# Nanobody interactions with a Bacillota 3D domain-containing protein

The target was a 3D domain-containing protein from Bacillota.

Target sequence: MGTFKITYYWPGEDQYGHATSTGAYATEGTTIAVDPTVIPYGTEVVIDGHTYVAQDCGGAVKGNVIDIFVESPHMDAYFAEVYMKEE

Starting nanobody, numbered sequentially along its chain: QVQLVESGGGSVQAGGSLRLSCAASGSNFIIDAMGWYRQAPGKQRELVAAINSRGSAGYADFVKGRFTISRDNAKNTVYLQMNSLKPEDTAVYYCKAVAVSVVNLNELGHYWGQGTQVTVSS

Predicted structure:
């Protein structure tokens, strides 16, 4: 799927910290935020050998950007090749 | 492109408080996240607290509710309120930002401040 900018986001302390734009509950190891015009919701992608699901979006997540959900703060950012899981 | 200037460090007795500030300056950037790391002599630099572009704060386990990170987006400034300071909190505290250029959206940067010394005496 090409090279993407990988960033991380984590829940706020309020009751909506795990809410996603698709209605899914954000889950570490599964949930990513995407630009749905680039990666449709529900798409399974592989980043660094780990499979994620496009379940969320965000104002800063446009174009070739993926925001990985984590439970604890994570200030890493990098570029990675992203693959669609299935053929 | 992005410069980070820390302030607010100094010496304090155990049980005291300090407030660190980090102002981001420069043009043509969007800050994704800001936070604080610390490094004591002979130790690895470790994350203390971070706040993302959505305003969600996160803390290292050793903070145990003693520190609070906050952000003023209008000033591109992050603060660390440190209460109940212990001698083991003695370290150089570094501000970090992750930012992208608005001129070249394929450019991403990790920016560090110069560090500010915090010393907690018993």
């Amino acid at each position: 799927m090409g090279t993407f900018k990988i960033t991380y986001y984590w829940p706020g302390e309020d009751q909506y910290g795990h809410a996603t734009s698709t209605g899914a509950y954000a889950t570490e190891g599964t949930t990513i935020a995407v630009d749905p015009t680039v990666i449709p919701y529900g798409t399974e992608v592989v980043i660094d050998g780990h499979t994620y699901v496009a379940q969320d979006c965000g104002g800063a997540v446009k174009g070739n950007v993926i925001d990985i959900f984590v439970e604890s703060p994570h200030m890493d950012a990098y570029f990675a090749e992203v693959y669609m899981k299935e053929e | 492109q992005v410069q980070l200037v820390e302030s607010g460090g100094g010496s304090v007795q155990a049980g005291g408080s300090l407030r660190l500030s980090c102002a981001a300056s420069g043009s043509n950037f969007i800050i994704d996240a800001m936070g604080w790391y610390r490094q004591a002599p002979g130790k690895q630099r470790e994350l203390v607290a971070a706040i993302n572009s959505r305003g969600s704060a996160g803390y290292a386990d050793f903070v145990k509710g003693r520190f609070t990170i906050s952000r003023d987006n209008a000033k591109n400034t992050v603060y660390l309120q440190m209460n109940s300071l212990k001698p083991e909190d003695t370290a150089v505290y570094y501000c970090k930002a992750v930012a992208v250029s608005v001129v070249n959206l394929n450019e991403l940067g990790h920016y560090w401040g110069q560090g500010t010394q915090v010393t907690v005496s018993s």

All structures and binding effects described here were computed, and would need confirmation by experiment.

## The surface around target Trp10

The first trial combined G35Y and A57F, giving a far weaker predicted binder than the starting parent sequence. Binder Gly35 had only grazed target Met75, and binder Ala57 target Trp10. The variant could not be placed reliably on the target. Crowding by an aromatic ring was plausible, but neither change was tested alone.

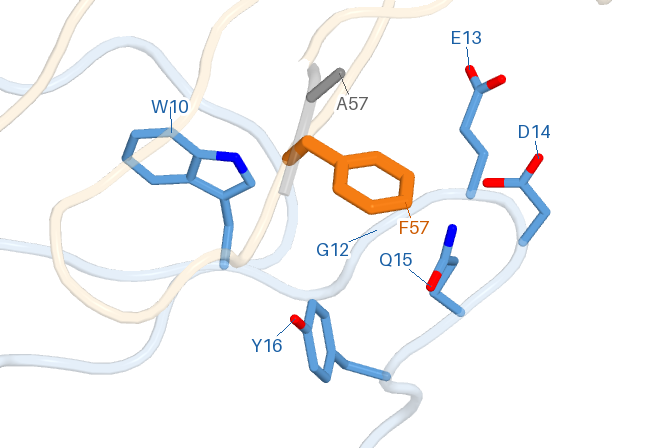
A57F beside target Trp10 and Gly12 to Tyr16, with the old side chain gray, the new one orange and target residues blue. These views use one predicted model apiece and draw its polar contacts as dashes; a bond that most other predictions lack is treated as absent in the text.

For G58P, predicted affinity declined steeply from that of the parent sequence. Binder Gly58 had lain lightly against target Trp10 and Pro73, and no dependable binding arrangement emerged with proline. The position may have required glycine's small size or backbone freedom, both of which proline removes.

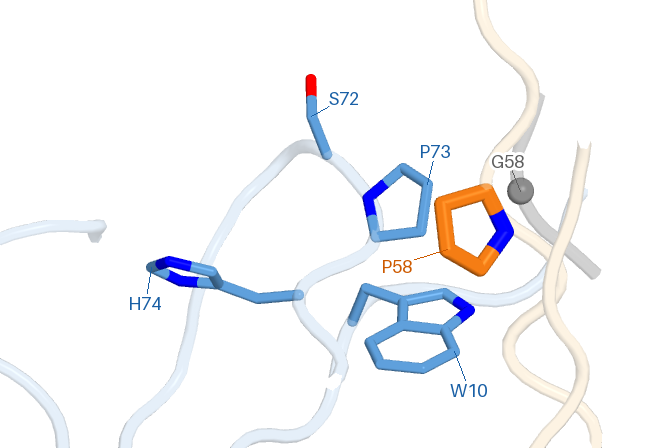
G58P, laid onto the earlier design's pose, near target Trp10 and Pro73.

N52S with K96E was predicted to worsen binding. Binder Asn52 had rested on target Trp10, while binder Lys96 had lain against target Met75 and hydrogen-bonded to its backbone. Serine offers less surface and glutamate cannot replace lysine as a donor, but the variant's placement was too uncertain to confirm either explanation.

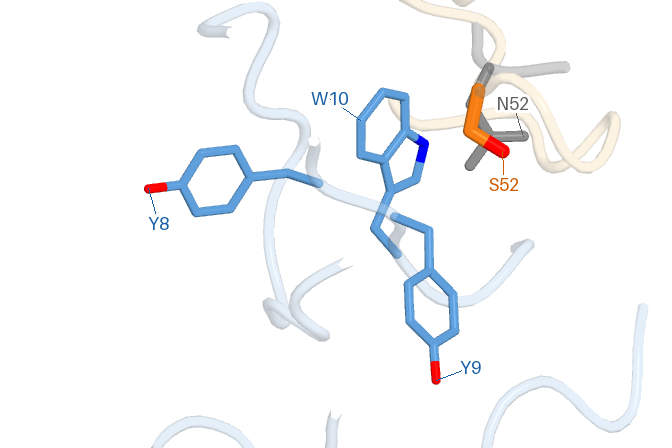
N52S beside target Tyr8, Tyr9 and Trp10.

The variant carrying S56H and L105V was predicted to bind about as tightly as the parent sequence. Binder His56 kept the hydrogen bonds to target Trp10 but lost the packing there, and touched target Gly12 instead of bonding to its backbone. Binder residue 105 merely exchanged a glancing contact with target Lys5 for one with Phe79. Neither change was kept.

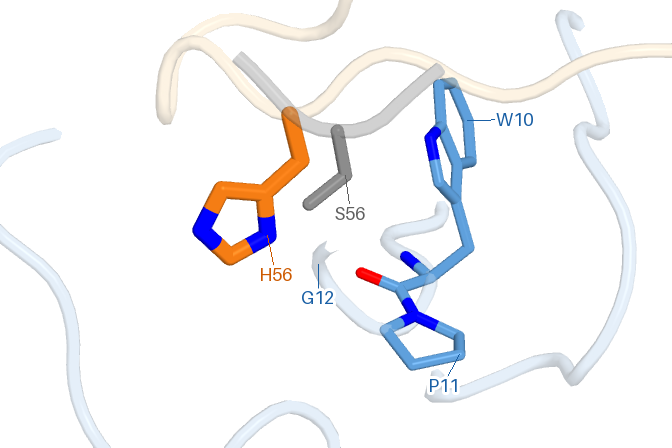
S56H beside target Trp10, Pro11 and Gly12.

## CDR3 and the target segment from Met75 to Phe79

As a variant of the parent sequence, L108P was modelled as a roughly equally effective binder. Binder Leu108 had contacted target Lys5, Ala77, Tyr78 and Phe79, and proline retained all but Lys5. Elsewhere, binder Tyr59 gained contact with target Glu13, and binder His110 stopped packing against target Ala77.

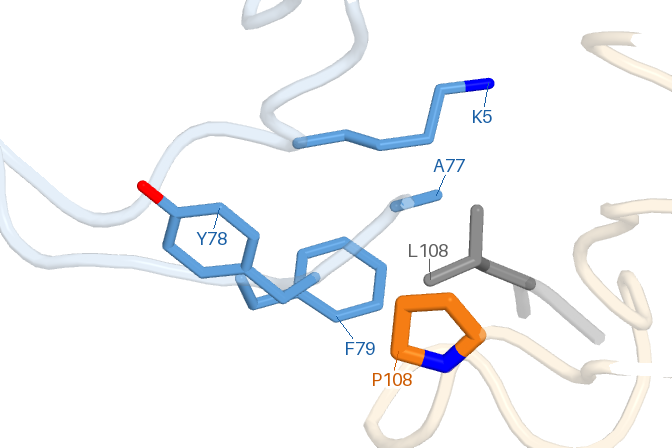
L108P among target Lys5, Ala77, Tyr78 and Phe79.

With I51V and L108A, computed affinity showed no clear departure from the parent sequence. Binder residue 51 remained marginal to target Trp10. Binder Ala108 reached only target Ala77 and Phe79, while binder His110 gained a hydrogen bond to target Asp76. Leucine's full bulk therefore seemed dispensable.

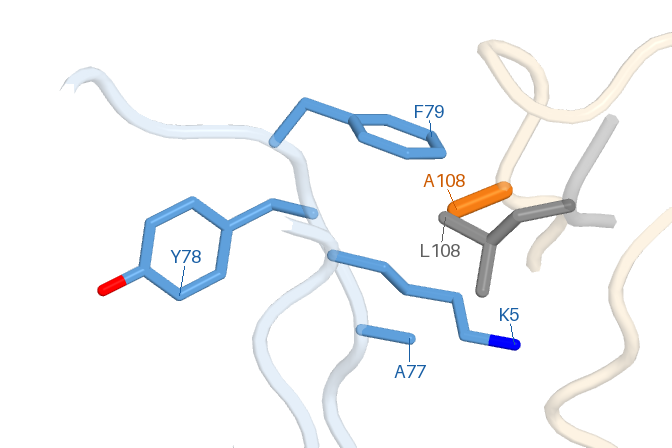
L108A among target Lys5, Ala77, Tyr78 and Phe79.

A97V with H110L left predicted binding much the same. Binder residue 97 still only brushed target Met75, and binder Leu110 lay against target Asp76 and Ala77 without histidine's hydrogen bond to the Ala77 backbone. Binder Leu108 also lost target Lys5 and Ala77. New contacts, from binder Ile30 and Asp32 to target Ala60 and from binder Ser56 to target Pro11, may have compensated.

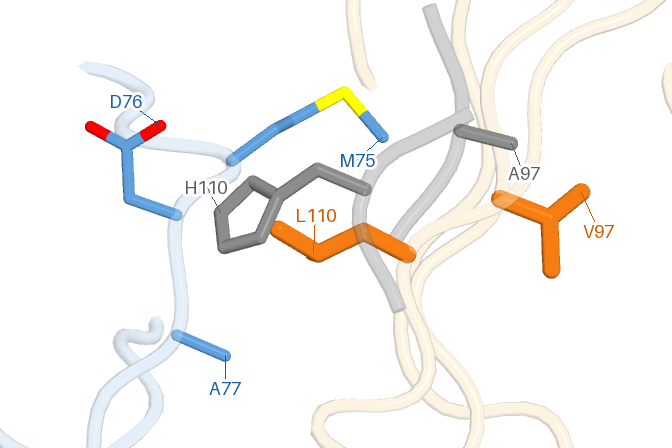
H110L and A97V beside target Met75, Asp76 and Ala77.

The complex with the L105E variant was predicted to be about as tight as that of the parent sequence. Glutamate skimmed target Phe79 where leucine had skimmed Lys5, suggesting a peripheral side chain. Hydrogen bonds from binder Ser56 and Lys96 to the target backbone at Gly12 and Met75, respectively, disappeared without evident cost. The starting design remained the parent sequence.

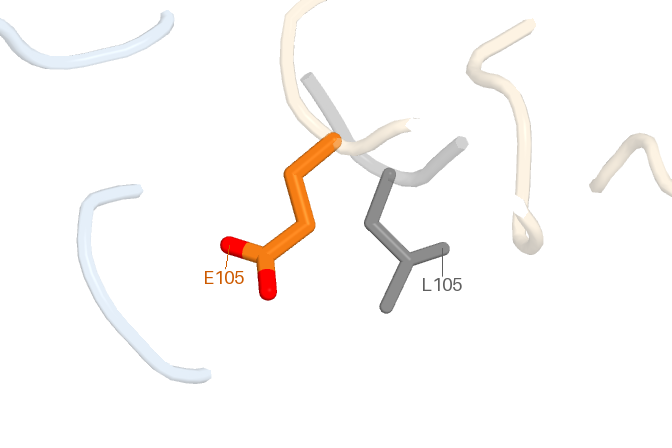
L105E, with no target residue close enough to be drawn.

## The contact face of CDR1 and CDR2

G35K with G58S made a much weaker predicted binder than the parent sequence. The binder glycines had made only faint contacts, Gly35 with target Met75 and Gly58 with target Trp10 and Pro73, and the variant yielded no trustworthy complex. Their value may have lain in leaving space or shaping the backbone.

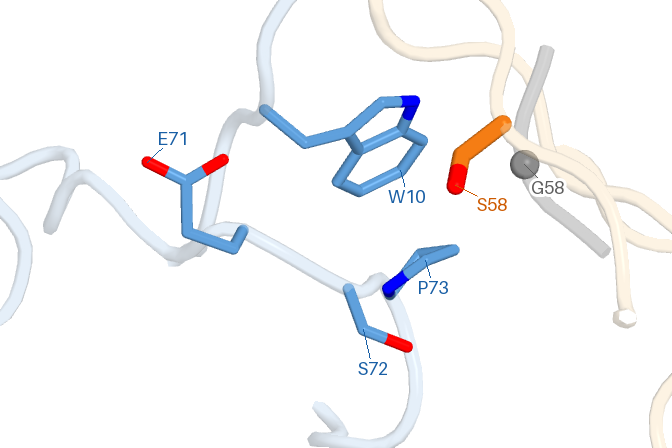
G58S near target Trp10, Glu71, Ser72 and Pro73.

For D32F with S56R, predicted affinity improved over the parent sequence. Binder Asp32 had contacted only target Thr7, whereas phenylalanine also reached Ala60 and Val65, a largely nonpolar patch likely to suit it better than a carboxylate. Binder Arg56 gave up serine's side-chain hydrogen bonds and packing against target Trp10, but kept its backbone bond to that residue, lay against Pro11 and formed a salt bridge with Asp14. Binder Ile30 gained target Ala60, and binder Leu108 lost target Lys5. The two changes could not be credited separately, and both entered the new parent sequence.

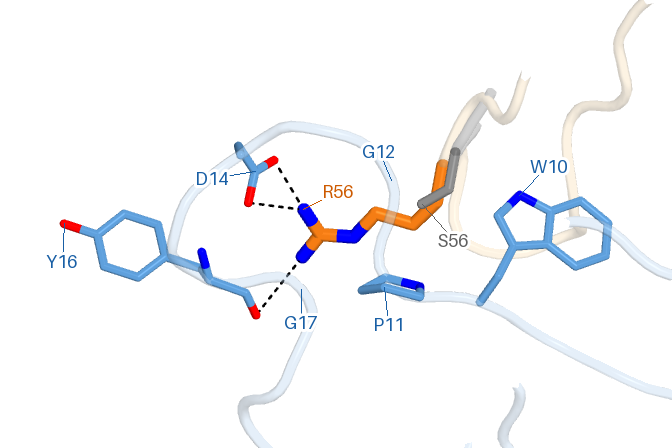
S56R beside target Trp10, Pro11, Gly12 and Asp14.

F32Y with G58H made predicted binding far worse. Binder Tyr32 held no stable target contact, perhaps because its hydroxyl suited the nonpolar patch poorly, while binder His58 pressed against target Pro73. Binder Ile30 lost target Ala60, and binder Val100 and Leu105 lost their interactions with target Lys5. New contacts from binder Ala50, Val98 and Ala99 apparently did not compensate.

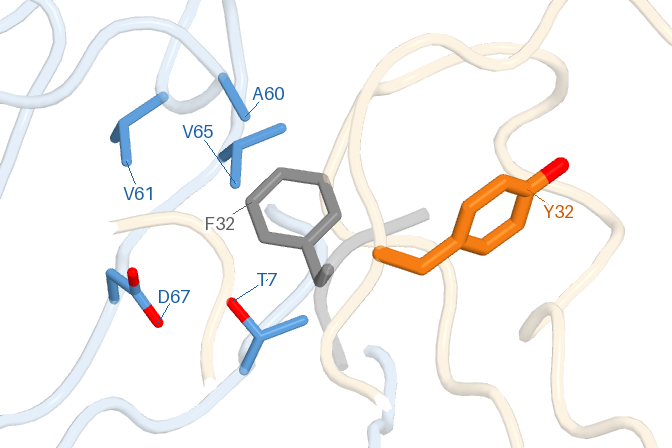
F32Y near target Thr7, Ala60 and Val65.

The variant with F32H and G58A was expected to bind less tightly than the parent sequence. The more polar binder His32 kept target Thr7 but lost Ala60 and Val65, and binder Ala58 met target Pro73. Binder Val98 gained target Asp76, while binder Leu105 lost its backbone bond to target Lys5. Either change could have caused the decline.

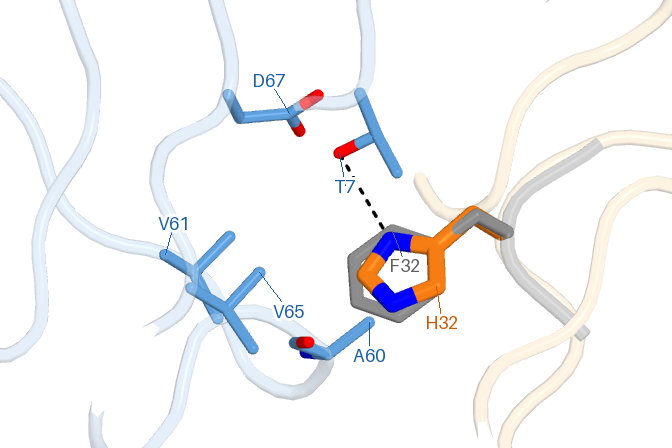
F32H near target Thr7, Ala60 and Val65.

A57G with V98R produced a far weaker binder in the predictions, with no reliable placement on the target. Binder Ala57 had only skirted target Trp10, Gly12 and Glu13, whereas binder Val98 had made a hydrophobic contact with target Met75. A long, charged arginine may have fitted badly there, or glycine may have loosened CDR2.

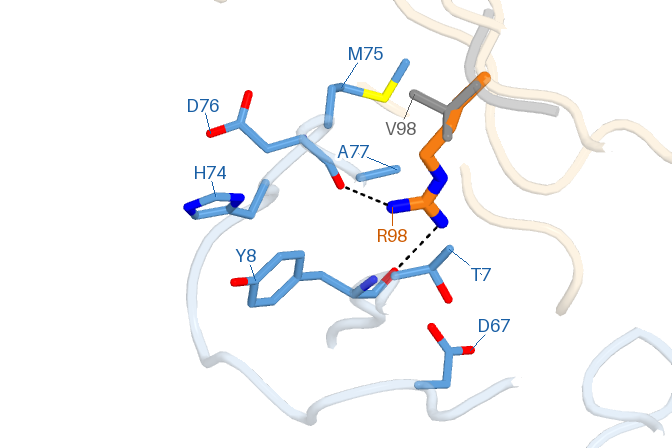
V98R near target Thr7, Asp67, Met75 and Asp76.

## The target strand carrying Lys5 and Thr7

With L105N, computed affinity stayed close to that of the parent sequence, which was retained. Both leucine and asparagine hydrogen-bonded to target Lys5 through the binder backbone, which probably explained why the side chain mattered little.

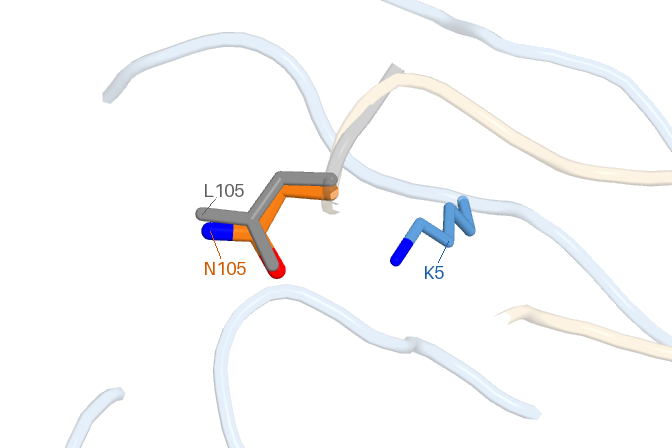
L105N beside target Lys5.

F32M was predicted to improve binding, and it joined binder Arg56 in the new parent sequence. Binder Met32 kept the contacts with target Thr7 and Ala60 but no longer reached Val65, so the contacts alone did not explain the gain. A flexible nonpolar chain may have settled onto this patch more easily than a rigid ring.

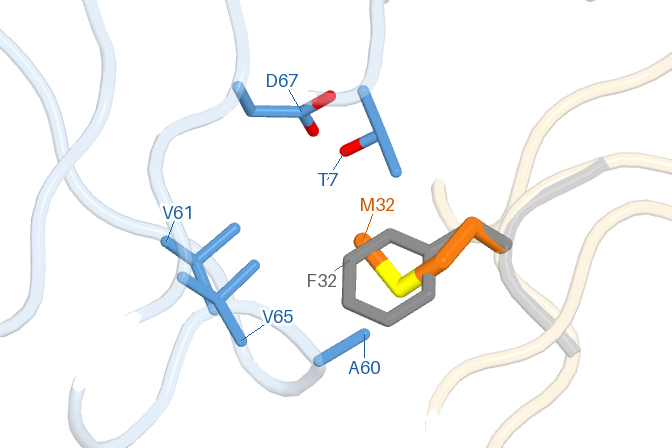
F32M near target Thr7, Ala60 and Val65.

With M32Y and N52H, the modelled complex was far less tight than that of the parent sequence. Binder Tyr32 again found no steady contact, and binder Ile30 and Val100 again lost target Ala60 and Lys5, respectively. Binder His52 lay against target Tyr9 and Trp10, but bonded to the backbone of Tyr8 where asparagine had bonded to that of Trp10. New contacts also formed with target Met75 and Lys5. The recurring losses cast suspicion on tyrosine without isolating its effect.

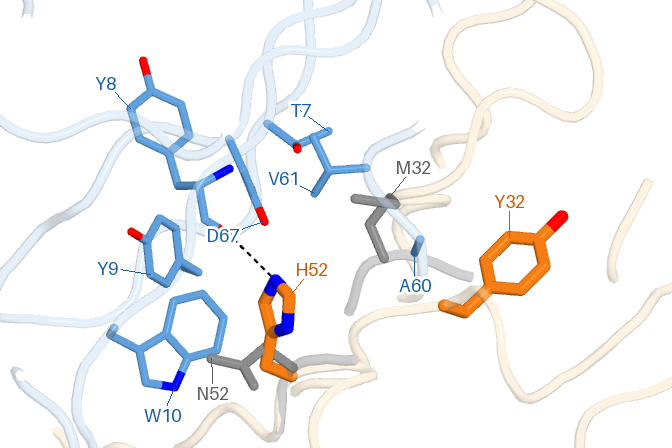
N52H and M32Y near target Thr7, Tyr8, Tyr9, Trp10 and Ala60.

G58N with V100T gave a much weaker predicted binder than the parent sequence. Binder Asn58 leaned on target Pro73, and binder Thr100 kept target Lys5 while adding Val65. Binder Ala33 and Tyr37 also gained contacts around target Met75. These additions did not account for the decline, although it matched every other trial that replaced Gly58.

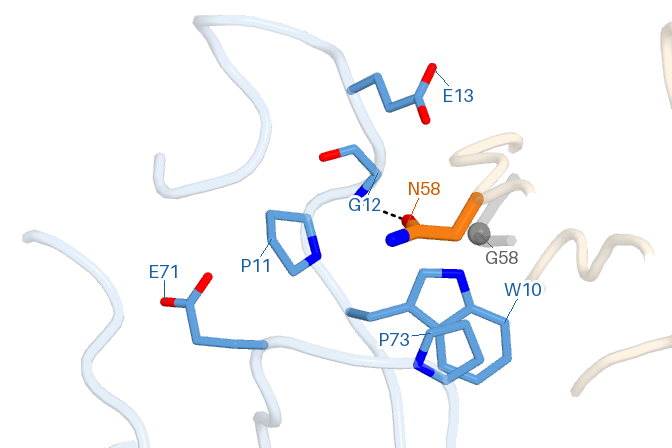
G58N near target Trp10, Glu13 and Pro73.

## The target loop from Trp10 to Asp14

For R56Q with E107V, predicted affinity fell below that of the parent sequence. Binder Gln56 kept the backbone bond to target Trp10 and lay along Trp10, Pro11 and Gly12, but the salt bridge to Asp14 was gone, as was the contact between binder Tyr59 and target Glu13. Binder residue 107 remained at the fringe of target Lys5 and Phe79, making the lost charge pair the likelier cause.

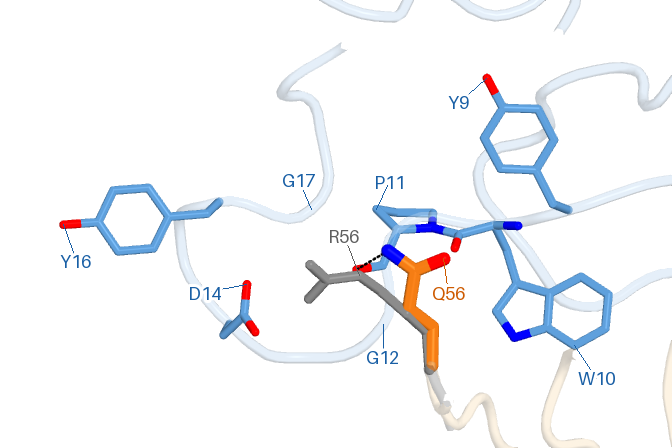
R56Q beside target Trp10, Pro11, Gly12 and Asp14.

R56M with L108F was predicted to weaken binding. Binder Phe108 touched the same target residues as leucine, while binder Met56 behaved like glutamine, losing the salt bridge to target Asp14. Binder Tyr59 again lost target Glu13. This suggested that a long side chain could not substitute for arginine's charge, although position 56 was never changed alone.

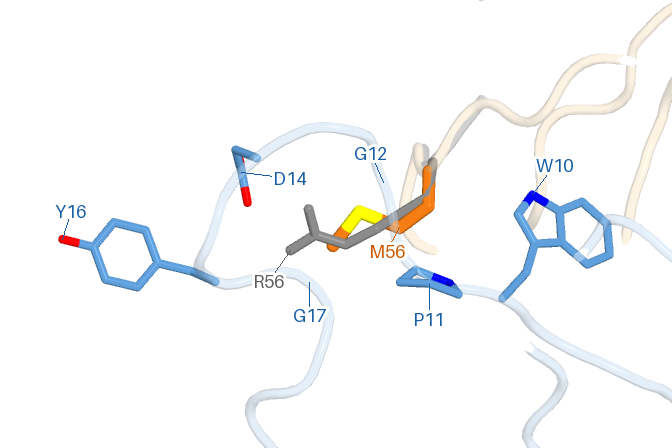
R56M beside target Trp10, Pro11, Gly12 and Asp14.

## The interface as a whole

The best design carried D32M and S56R. It was predicted to bind far better than the starting nanobody, with moderate confidence in its modelled interface.

Final sequence: QVQLVESGGGSVQAGGSLRLSCAASGSNFIIMAMGWYRQAPGKQRELVAAINSRGRAGYADFVKGRFTISRDNAKNTVYLQMNSLKPEDTAVYYCKAVAVSVVNLNELGHYWGQGTQVTVSS

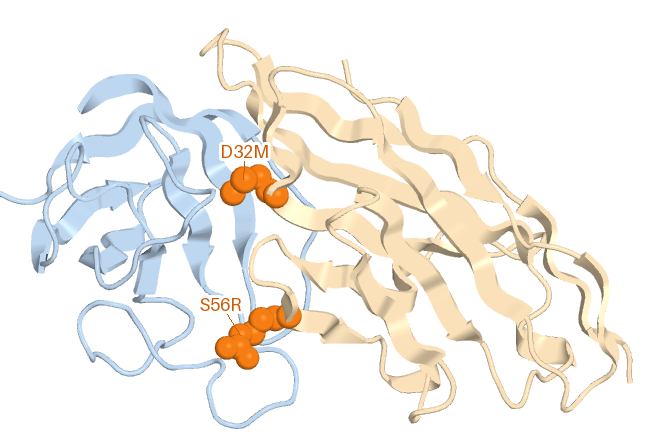
The whole final complex, with the target pale blue, the binder pale orange and the D32M and S56R side chains as orange spheres.

The predictions favored a nonpolar side chain at binder position 32, preferably methionine, against target Thr7 and Ala60, and arginine at position 56 to pair with target Asp14. These supplemented a retained core in which binder Ala50 and Asn52 met target Trp10, binder Arg54 paired with target Asp67, and binder Lys96 and Val98 lay against target Met75. Binder positions 105, 108 and 110 tolerated several changes without predicted gain.

The predictions also favored keeping binder Gly35 and Gly58, and avoiding polar rings at position 32, neutral replacements for Arg56, and changes to Asn52, Lys96 or Val98. Apart from proline at position 58, these cautions rested on paired changes, so each individual contribution remained an inference.